The target is the carboxypeptidase regulatory-like domain-containing protein from Oxalobacteraceae: MQIPVAGAAPSEVTSGQATYISGGVGSDEAAEMKSMASRYALEVVSVVKTEPREEYTADFRILIRDKTGKTVVDAVSEGPFFLANLPDGSYQVEAIQNDLRKLQRVLIKKGTHQRLVFVWPR
The starting binder is a nanobody, numbered sequentially along its chain, as is the target: QVQLQESGGGLVQAGGSLRLSCAASGNLDNVKESGWYRQAPGKERELVAGITSGGSTNYADSVKGRFTISRDNAKNTVYLQMNSLKPEDTAVYYCAVFIASPLNPEQYDIYWGQGTQVTVSS

Predicted complex (target, then binder):
Amino acid sequence: MQIPVAGAAPSEVTSGQATYISGGVGSDEAAEMKSMASRYALEVVSVVKTEPREEYTADFRILIRDKTGKTVVDAVSEGPFFLANLPDGSYQVEAIQNDLRKLQRVLIKKGTHQRLVFVWPR
Amino acid sequence: QVQLQESGGGLVQAGGSLRLSCAASGNLDNVKESGWYRQAPGKERELVAGITSGGSTNYADSVKGRFTISRDNAKNTVYLQMNSLKPEDTAVYYCAVFIASPLNPEQYDIYWGQGTQVTVSS
């Protein structure tokens, strides 16, 4: 059994043909996730609707399904940023927070970057 | 909030037919899509059939020509007619409803039913 190294950057996870990383709790980690985002086909950002502006929230689960409805990612995000590489194709991205389920659709194409923002009620 | 109740599942011999129903209640303003998904033991949930508010339909390749999705707006009910059933159609079938979110025009609120078992024996 391996013990995680303290202070390491967020670790990339492989699930089938998908790879992903999440994080961004705190200003330094948020900046790191933003700087890494262009290396991934998909960026998911989670925010709560507040006044005067939206604020980041990390408390969500991500389910990504391909066009056949098969789940290719099922993860709990470790921060408000979730970055993923996926094979080209159409996907449904379902985010779950506090029993609320929200969905966005995305087309993944080589050489492009897609940014999805999930907005949660206060 | 929306509640979905599936019915019509059961045990049927190969070659037989079943009709599933999904009755929806609650706030059904702005429903954009409804659909049927299924999940067999040990497998991921997959799309079976969908229908948009405008009446356009789509089907998984594995069910084309055998299954038909339809909707009765007066009853707020979506149906799946399943003909020529095969043992590989055995699964729990779930109804889903996708409602446009007021918080973000790119996201949907998703509601799922509890599921109904379909078992096809040889």
């Amino acid at each position: 059994m391996q013990i995680p190294v303290a202070g390491a950057a967020p670790s990339e996870v492989t699930s089938g043909q998908a790879t992903y990383i999440s994080g961004g709790v705190g200003s330094d980690e948020a900046a790191e996730m933003k700087s890494m985002a262009s290396r991934y086909a998909l960026e998911v950002v989670s925010v709560v609707k507040t006044e005067p502006r939206e604020e980041y929230t990390a408390d969500f689960r991500i389910l990504i399904r391909d066009k056949t409805g098969k789940t290719v990612v099922d993860a709990v995000s470790e921060g408000p940023f979730f970055l993923a590489n996926l094979p080209d194709g159409s996907y449904q991205v379902e985010a779950i927070q506090n029993d609320l389920r929200k969905l966005q659709r995305v087309l993944i194409k080589k050489g492009t970057h897609q940014r999805l923002v999930f907005v949660w009620p206060r | 909030q929306v509640q979905l109740q599936e019915s019509g599942g059961g045990l049927v011999q190969a070659g037989g037919s079943l009709r599933l129903s999904c009755a929806a209640s609650g706030n059904l303003d702005n429903v954009k899509e409804s659909g049927w998904y299924r999940q067999a033991p040990g497998k991921e949930r997959e799309l079976v059939a969908g229908i948009t508010s405008g009446g356009s339909t789509n089907y998984a390749d594995s069910v084309k020509g055998r299954f038909t999705i339809s909707r009765d707006n007066a009853k707020n009910t979506v149906y799946l007619q399943m003909n020529s059933l095969k043992p590989e159609d055995t699964a729990v079938y779930y109804c889903a409803v996708f409602i446009a979110s007021p918080l973000n025009p790119e996201q949907y609120d998703i509601y799922w039913g509890q599921g109904t078992q379909v078992t096809v024996s040889s």
All structures and effects on binding described here are computed, judged from how the modelled interfaces score, and none has been measured by experiment.

Given Y108F/D109E, the variant is expected to fall short of the template, here the starting nanobody, in binding the target. Both positions lie in CDR3. In the template, Y108 packs on the target's L103 and pairs with it backbone to backbone, and D109 forms a salt bridge with the target's K102. F108 keeps both of its contacts, and E109 keeps the salt bridge while also packing on K102. The only recorded loss is the packing of the binder's I110 on K102, which does little to explain the result. The template stays unchanged.

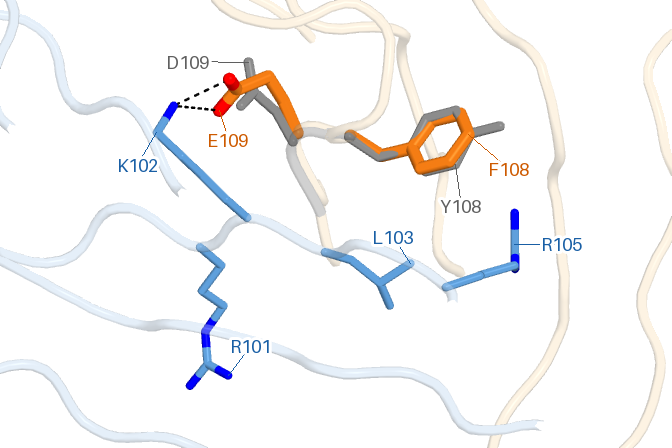
Close-up of Y108F/D109E, with the old side chains in gray, the new ones in orange and the target's R101, K102, L103 and R105 in blue. These views use one predicted model apiece and draw its polar contacts as dashes; a bond that most other predictions lack is treated as absent in the text.

The N104L/Q107Y/D109W variant's affinity for the target is estimated to be far lower than that of the template. All three residues belong to CDR3. In the template, the side chain of N104 hydrogen-bonds to the backbone of the target's V117 and packs on V119, that of Q107 packs on Q104 and hydrogen-bonds to the backbone of V119, and D109 pairs with K102. The model cannot place the variant reliably, so its new contacts are unknown. One likely contributor is D109W, since tryptophan has no negative charge to offer K102, but the three mutations are not separated. None is carried forward.

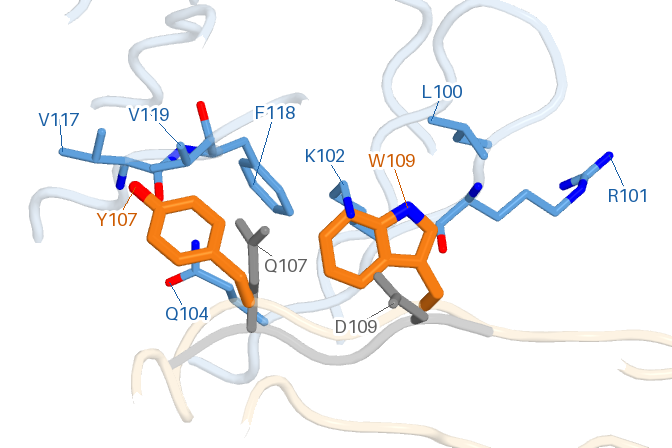
Close-up of Q107Y and D109W, laid onto the earlier design's pose, with the target's L100, R101, K102, Q104, V117, F118 and V119.

A quick pass on F98I/S101R/L103P suggests that the combination hurts predicted binding badly. These are again CDR3 positions. In the template, F98 packs on the target's L103 and R105, S101 only grazes K102, and the binder's own L103 packs on V119, W120 and P121. The variant yields no trustworthy arrangement at the interface. A plausible reason is that the binder's position 103 needs a side chain of leucine's size, and proline is smaller. The other two mutations may matter as much, and the template is kept.

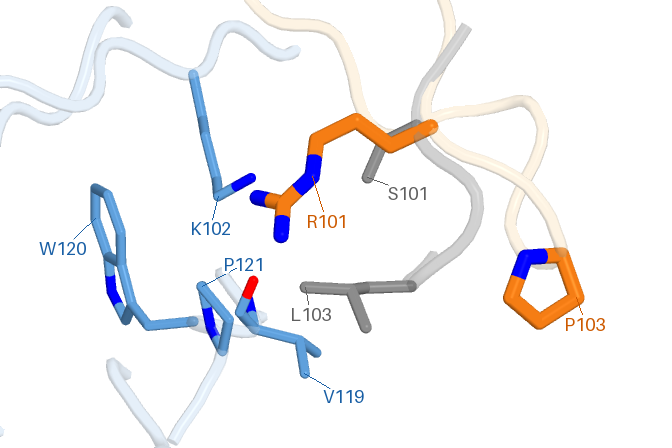
Close-up of S101R and L103P, laid onto the earlier design's pose, with the target's K102, V119, W120 and P121.

Relative to the template, F98Y/Y108L probably binds better, according to the model. Y98 still packs on the target's L103 but loses its contact with R105. L108 retains the backbone pairing with the target's L103 and packs on it as Y108 did, while the neighboring Q107 now also packs on K102. In the framework, E44 loses its packing on K70, L47 loses a backbone pairing with T68, and R45 no longer sits near the like-charged R65. Leucine may simply suit a leucine neighbor, both being nonpolar, but the contacts do not settle which mutation helps. Both enter the template.

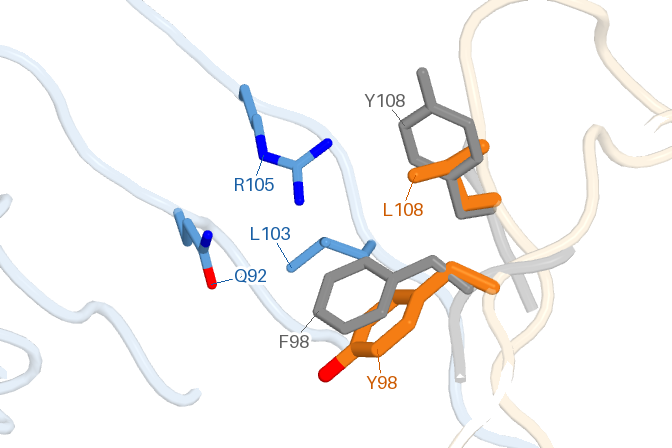
Close-up of F98Y and Y108L, with the target's Q92, L103 and R105.

The short version for L103F/Q107Y is likely much worse binding, as far as the prediction goes. In the template, the binder's L103 packs on the target's V119, W120 and P121, while Q107 packs on K102 and Q104 and its side chain hydrogen-bonds to the backbone of V119. With both residues changed, the binding mode can no longer be predicted with any assurance. Phenylalanine is nonpolar like leucine but bulkier, so a poor fit at position 103 is one possible cause. Q107Y could equally be responsible, and neither mutation is kept.

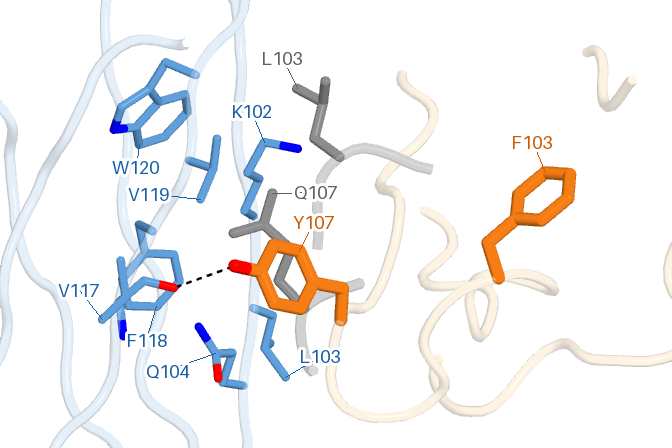
Close-up of L103F and Q107Y, with the target's K102, L103, Q104, V117, F118, V119 and W120.

For the binder in complex with the target, the E106N/Q107E/I110E variant is predicted to be an affinity-enhancing change. All three mutations are in CDR3. N106 remains at the margin of the target's L103 and Q104, as E106 was. E107 preserves the contacts of Q107 and adds a salt bridge with K102, a natural gain for an acid beside a lysine. E110 still packs on E94 and R101 and holds the backbone pairing with R101, but it loses packing on L103 and brings a like charge close to E94. In the framework, the side chain of E44 now hydrogen-bonds to the backbone of T71. The new salt bridge probably contributes, though the mutations are untested apart. All three join the template.

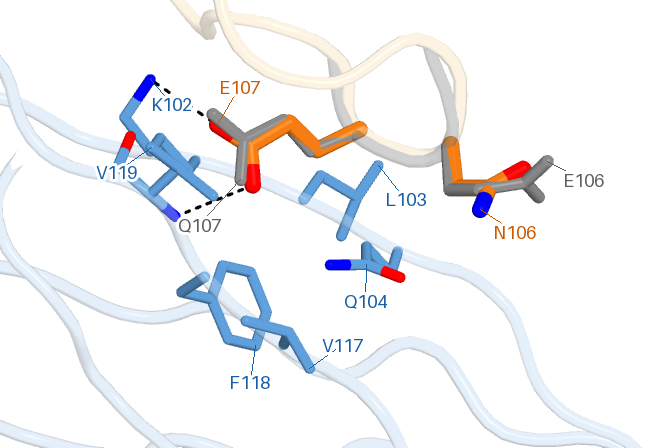
Close-up of E106N and Q107E, with the target's K102, L103, Q104, V117, F118 and V119.

Given E107Y/L108I/E110D, the variant is expected to fall far short of the template in binding the target. The template's E107 has its salt bridge with K102 and its side-chain hydrogen bond to the backbone of V119, L108 packs on the target's L103, and E110 lies between E94 and R101. None of these contacts can be followed into the variant, whose modelled pose is unreliable. Tyrosine cannot supply the negative charge that E107 directs at K102, which may account for part of the loss. What L108I and E110D contribute is unclear, and the template stands.

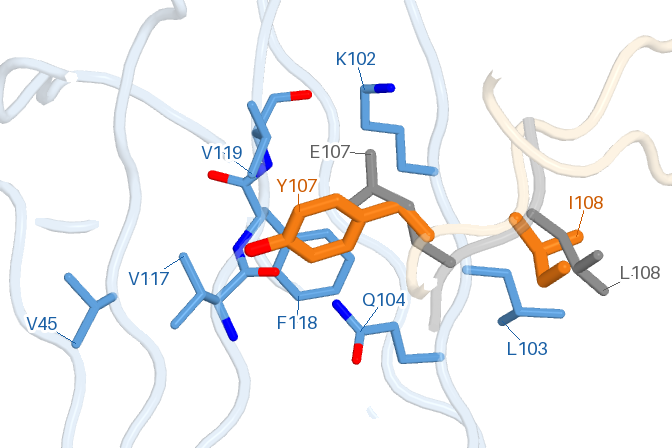
Close-up of E107Y and L108I, laid onto the earlier design's pose, with the target's V45, K102, L103, Q104, V117, F118 and V119.

The L103F/N104Q/E107N variant's affinity for the target is estimated to be far lower than that of the template. The mutations replace the binder's leucine against V119, W120 and P121, the asparagine that hydrogen-bonds to the backbone of V117, and the glutamate paired with K102. The interface is again too uncertain to read. Asparagine is uncharged, so N107 cannot form the salt bridge, a likely part of the cost. L103F has now been tried twice, each time alongside a change at position 107, so its own effect remains open. The template is retained.

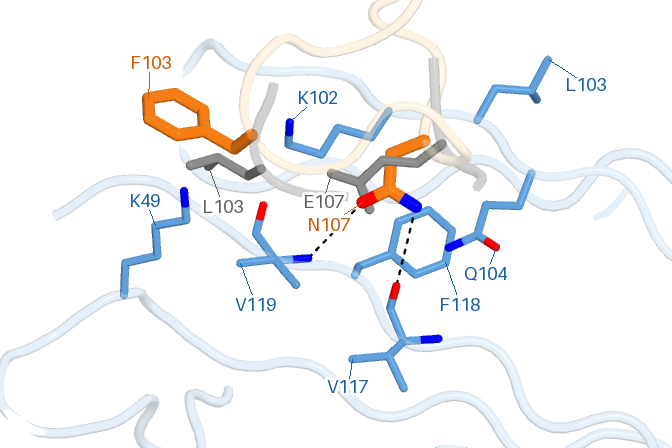
Close-up of L103F and E107N, with the target's K49, K102, L103, Q104, V117, F118 and V119.

A quick pass on L103K/E107L/E110D suggests a severe loss of predicted binding. Here the binder's nonpolar L103 becomes a charged lysine, E107 loses its acid group, and E110 becomes the shorter aspartate. The model offers no dependable set of contacts for the result. A lysine is poorly matched to the largely nonpolar surface of V119, W120 and P121, which may be one reason. The loss of charge opposite K102 may be another, and nothing here separates them. No mutation is adopted.

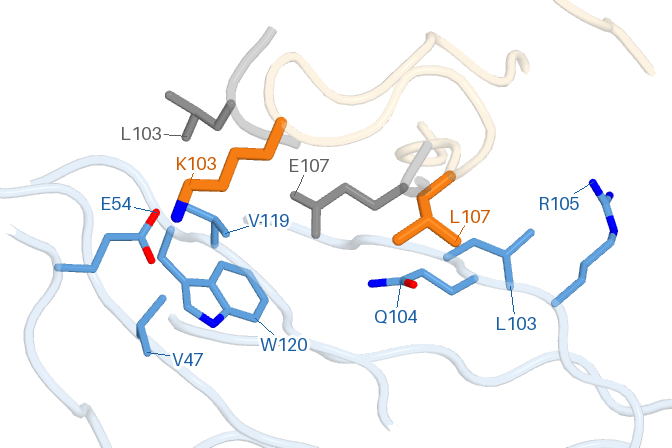
Close-up of L103K and E107L, laid onto the earlier design's pose, with the target's V47, E54, L103, Q104, R105, V119 and W120.

Relative to the template, S101L/N106D probably binds much worse, by the same kind of prediction. Both residues sit in CDR3 at the fringe of the interface: S101 only brushes K102, and N106 has slight contact with the target's L103 and Q104. The variant's pose is not resolved with confidence. Contacts this light do not explain so large a drop, and the cause is left open. The template does not change.

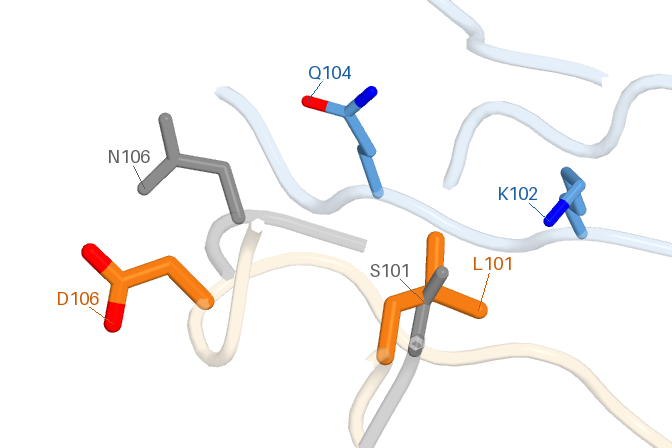
Close-up of S101L and N106D, laid onto the earlier design's pose, with the target's K102 and Q104.

The short version for Y98M/E107R/L108E is likely far worse binding, again as a prediction. In the template, Y98 and L108 both pack on the target's L103, and E107 is bonded to K102. How the altered side chains would sit cannot be told from the model. E107R replaces an attraction with a repulsion, since arginine and K102 are both positive, and this probably weighs against the variant. Y98M and L108E may add to the damage. All three are dropped.

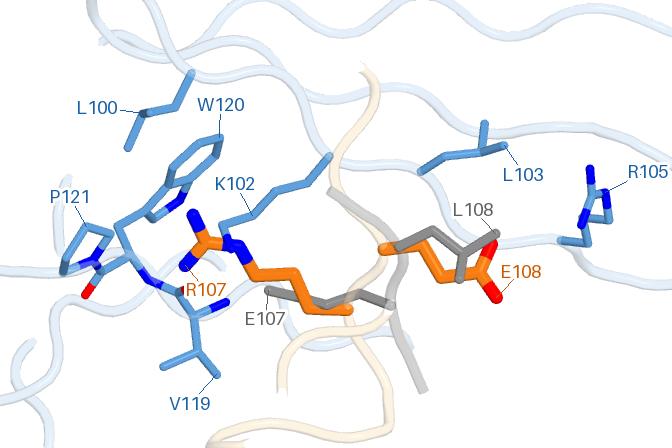
Close-up of E107R and L108E, laid onto the earlier design's pose, with the target's L100, K102, L103, R105, V119, W120 and P121.

For the binder in complex with the target, the E33W/E110R variant is predicted to be a strongly affinity-reducing change. E33, in CDR1, forms a salt bridge with R105 in the template, and E110, in CDR3, packs on E94 and R101. The variant has no pose firm enough to show what replaces these contacts. Both mutations remove a negative charge from beside a target arginine, which is a reasonable explanation, although their shares cannot be divided. The template keeps both glutamates.

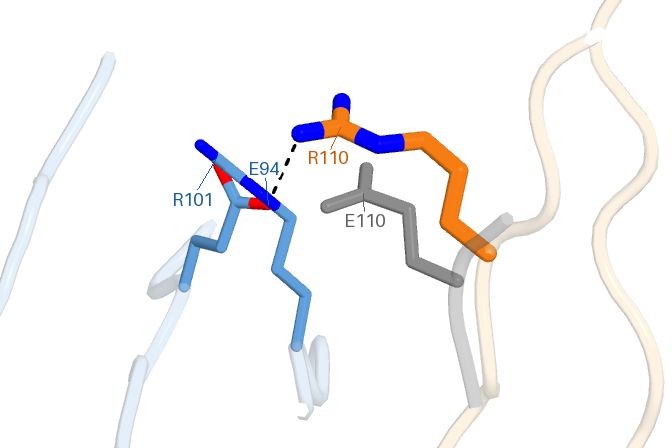
Close-up of E110R, with the target's E94 and R101.

Given Y98F/P105G, the variant is expected to surpass the template in binding the target. Y98F restores the starting residue at this CDR3 position, and F98 packs on the target's L103 just as Y98 does. Position 105, also in CDR3, has no lasting contact with the target either as proline or as glycine. Elsewhere, E110 gains packing on the target's L103. Phenylalanine lacks tyrosine's hydroxyl and may be more at ease against a leucine, but a contribution from P105G cannot be excluded. Both mutations are carried forward.

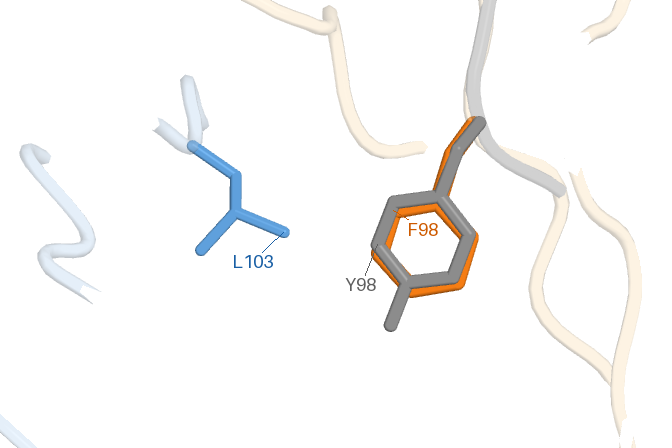
Close-up of Y98F, with the target's L103.

The N104F/L108R variant's affinity for the target is estimated to be far lower than that of the template. N104 provides the side-chain hydrogen bond to the backbone of V117 and packs on V119, while L108 packs on the target's L103 and pairs with its backbone. The model gives no reliable view of either new side chain. Arginine puts a charge where a nonpolar residue had met a leucine, a probable handicap, but N104F may cost as much. The template remains in place.

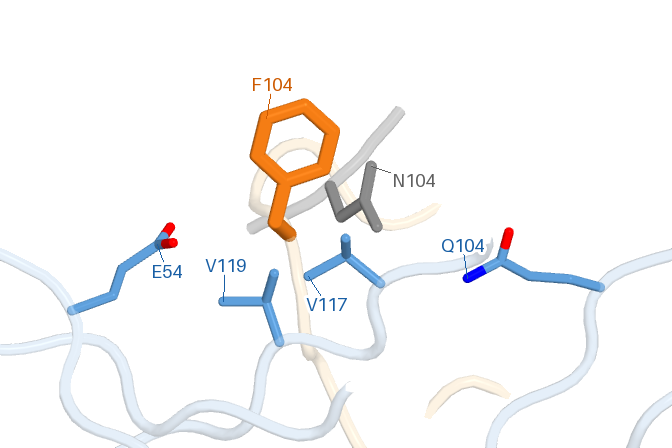
Close-up of N104F, laid onto the earlier design's pose, with the target's E54, Q104, V117 and V119.

A quick pass on E33L/L103Y suggests that the pair hurts predicted binding heavily. The modelled binder settles in a different pose: L33 packs on the target's K34 and S35 instead of bonding to R105, and Y103 has no lasting contact in place of the leucine's packing on V119, W120 and P121. Leucine cannot form the salt bridge that E33 makes, which may help to explain the shift. Whether either mutation alone would cause it is unknown, and neither is accepted.

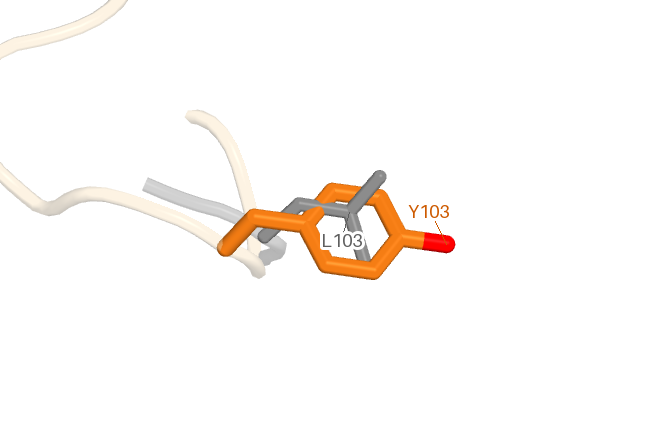
Close-up of L103Y, with the old binder laid onto the new pose and no target residue close enough to be drawn.

The best design overall is therefore the Y98F/P105G variant. It differs from the starting nanobody by P105G, E106N, Q107E, Y108L and I110E, has F98 as at the outset, and is predicted to bind far better than the start: QVQLQESGGGLVQAGGSLRLSCAASGNLDNVKESGWYRQAPGKERELVAGITSGGSTNYADSVKGRFTISRDNAKNTVYLQMNSLKPEDTAVYYCAVFIASPLNGNELDEYWGQGTQVTVSS

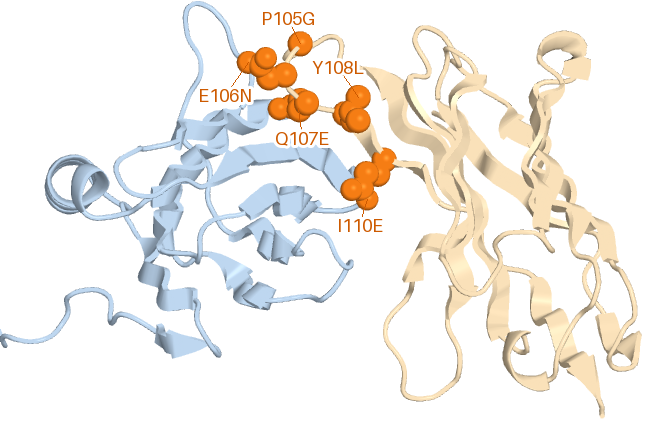
The whole final complex, with the target in pale blue, the binder in pale orange and the side chains that differ from the start as orange spheres.

What the predictions favor against this target is a CDR3 that sets acids against its basic residues and nonpolar side chains against its leucine and its V119 to P121 edge. Position 107 is best as glutamate, which pairs with K102; glutamine is tolerated in the earlier templates, whereas tyrosine, asparagine, leucine and arginine appear only in much weaker variants. D109 also pairs with K102 and is best left alone, since even glutamate, tried with Y108F, brings no gain. E33 is worth keeping for R105. At position 110, glutamate beside R101 is favored despite the nearby E94, while arginine and aspartate occur only in variants that lose heavily.

L103 of the binder should stay leucine: proline, phenylalanine, lysine and tyrosine all accompany large losses. Position 108 favors leucine against the target's own L103, and charged residues there look unwise. An aromatic residue suits position 98, with phenylalanine perhaps ahead of tyrosine. N104 should be kept for its bond to the backbone of V117, as leucine, glutamine and phenylalanine all coincide with steep declines. S101 and N106 touch little, yet changing them together is predicted to be costly, so light contact is no license to mutate. Almost all of these mutations were tried in combination, so the advice for any single position remains provisional.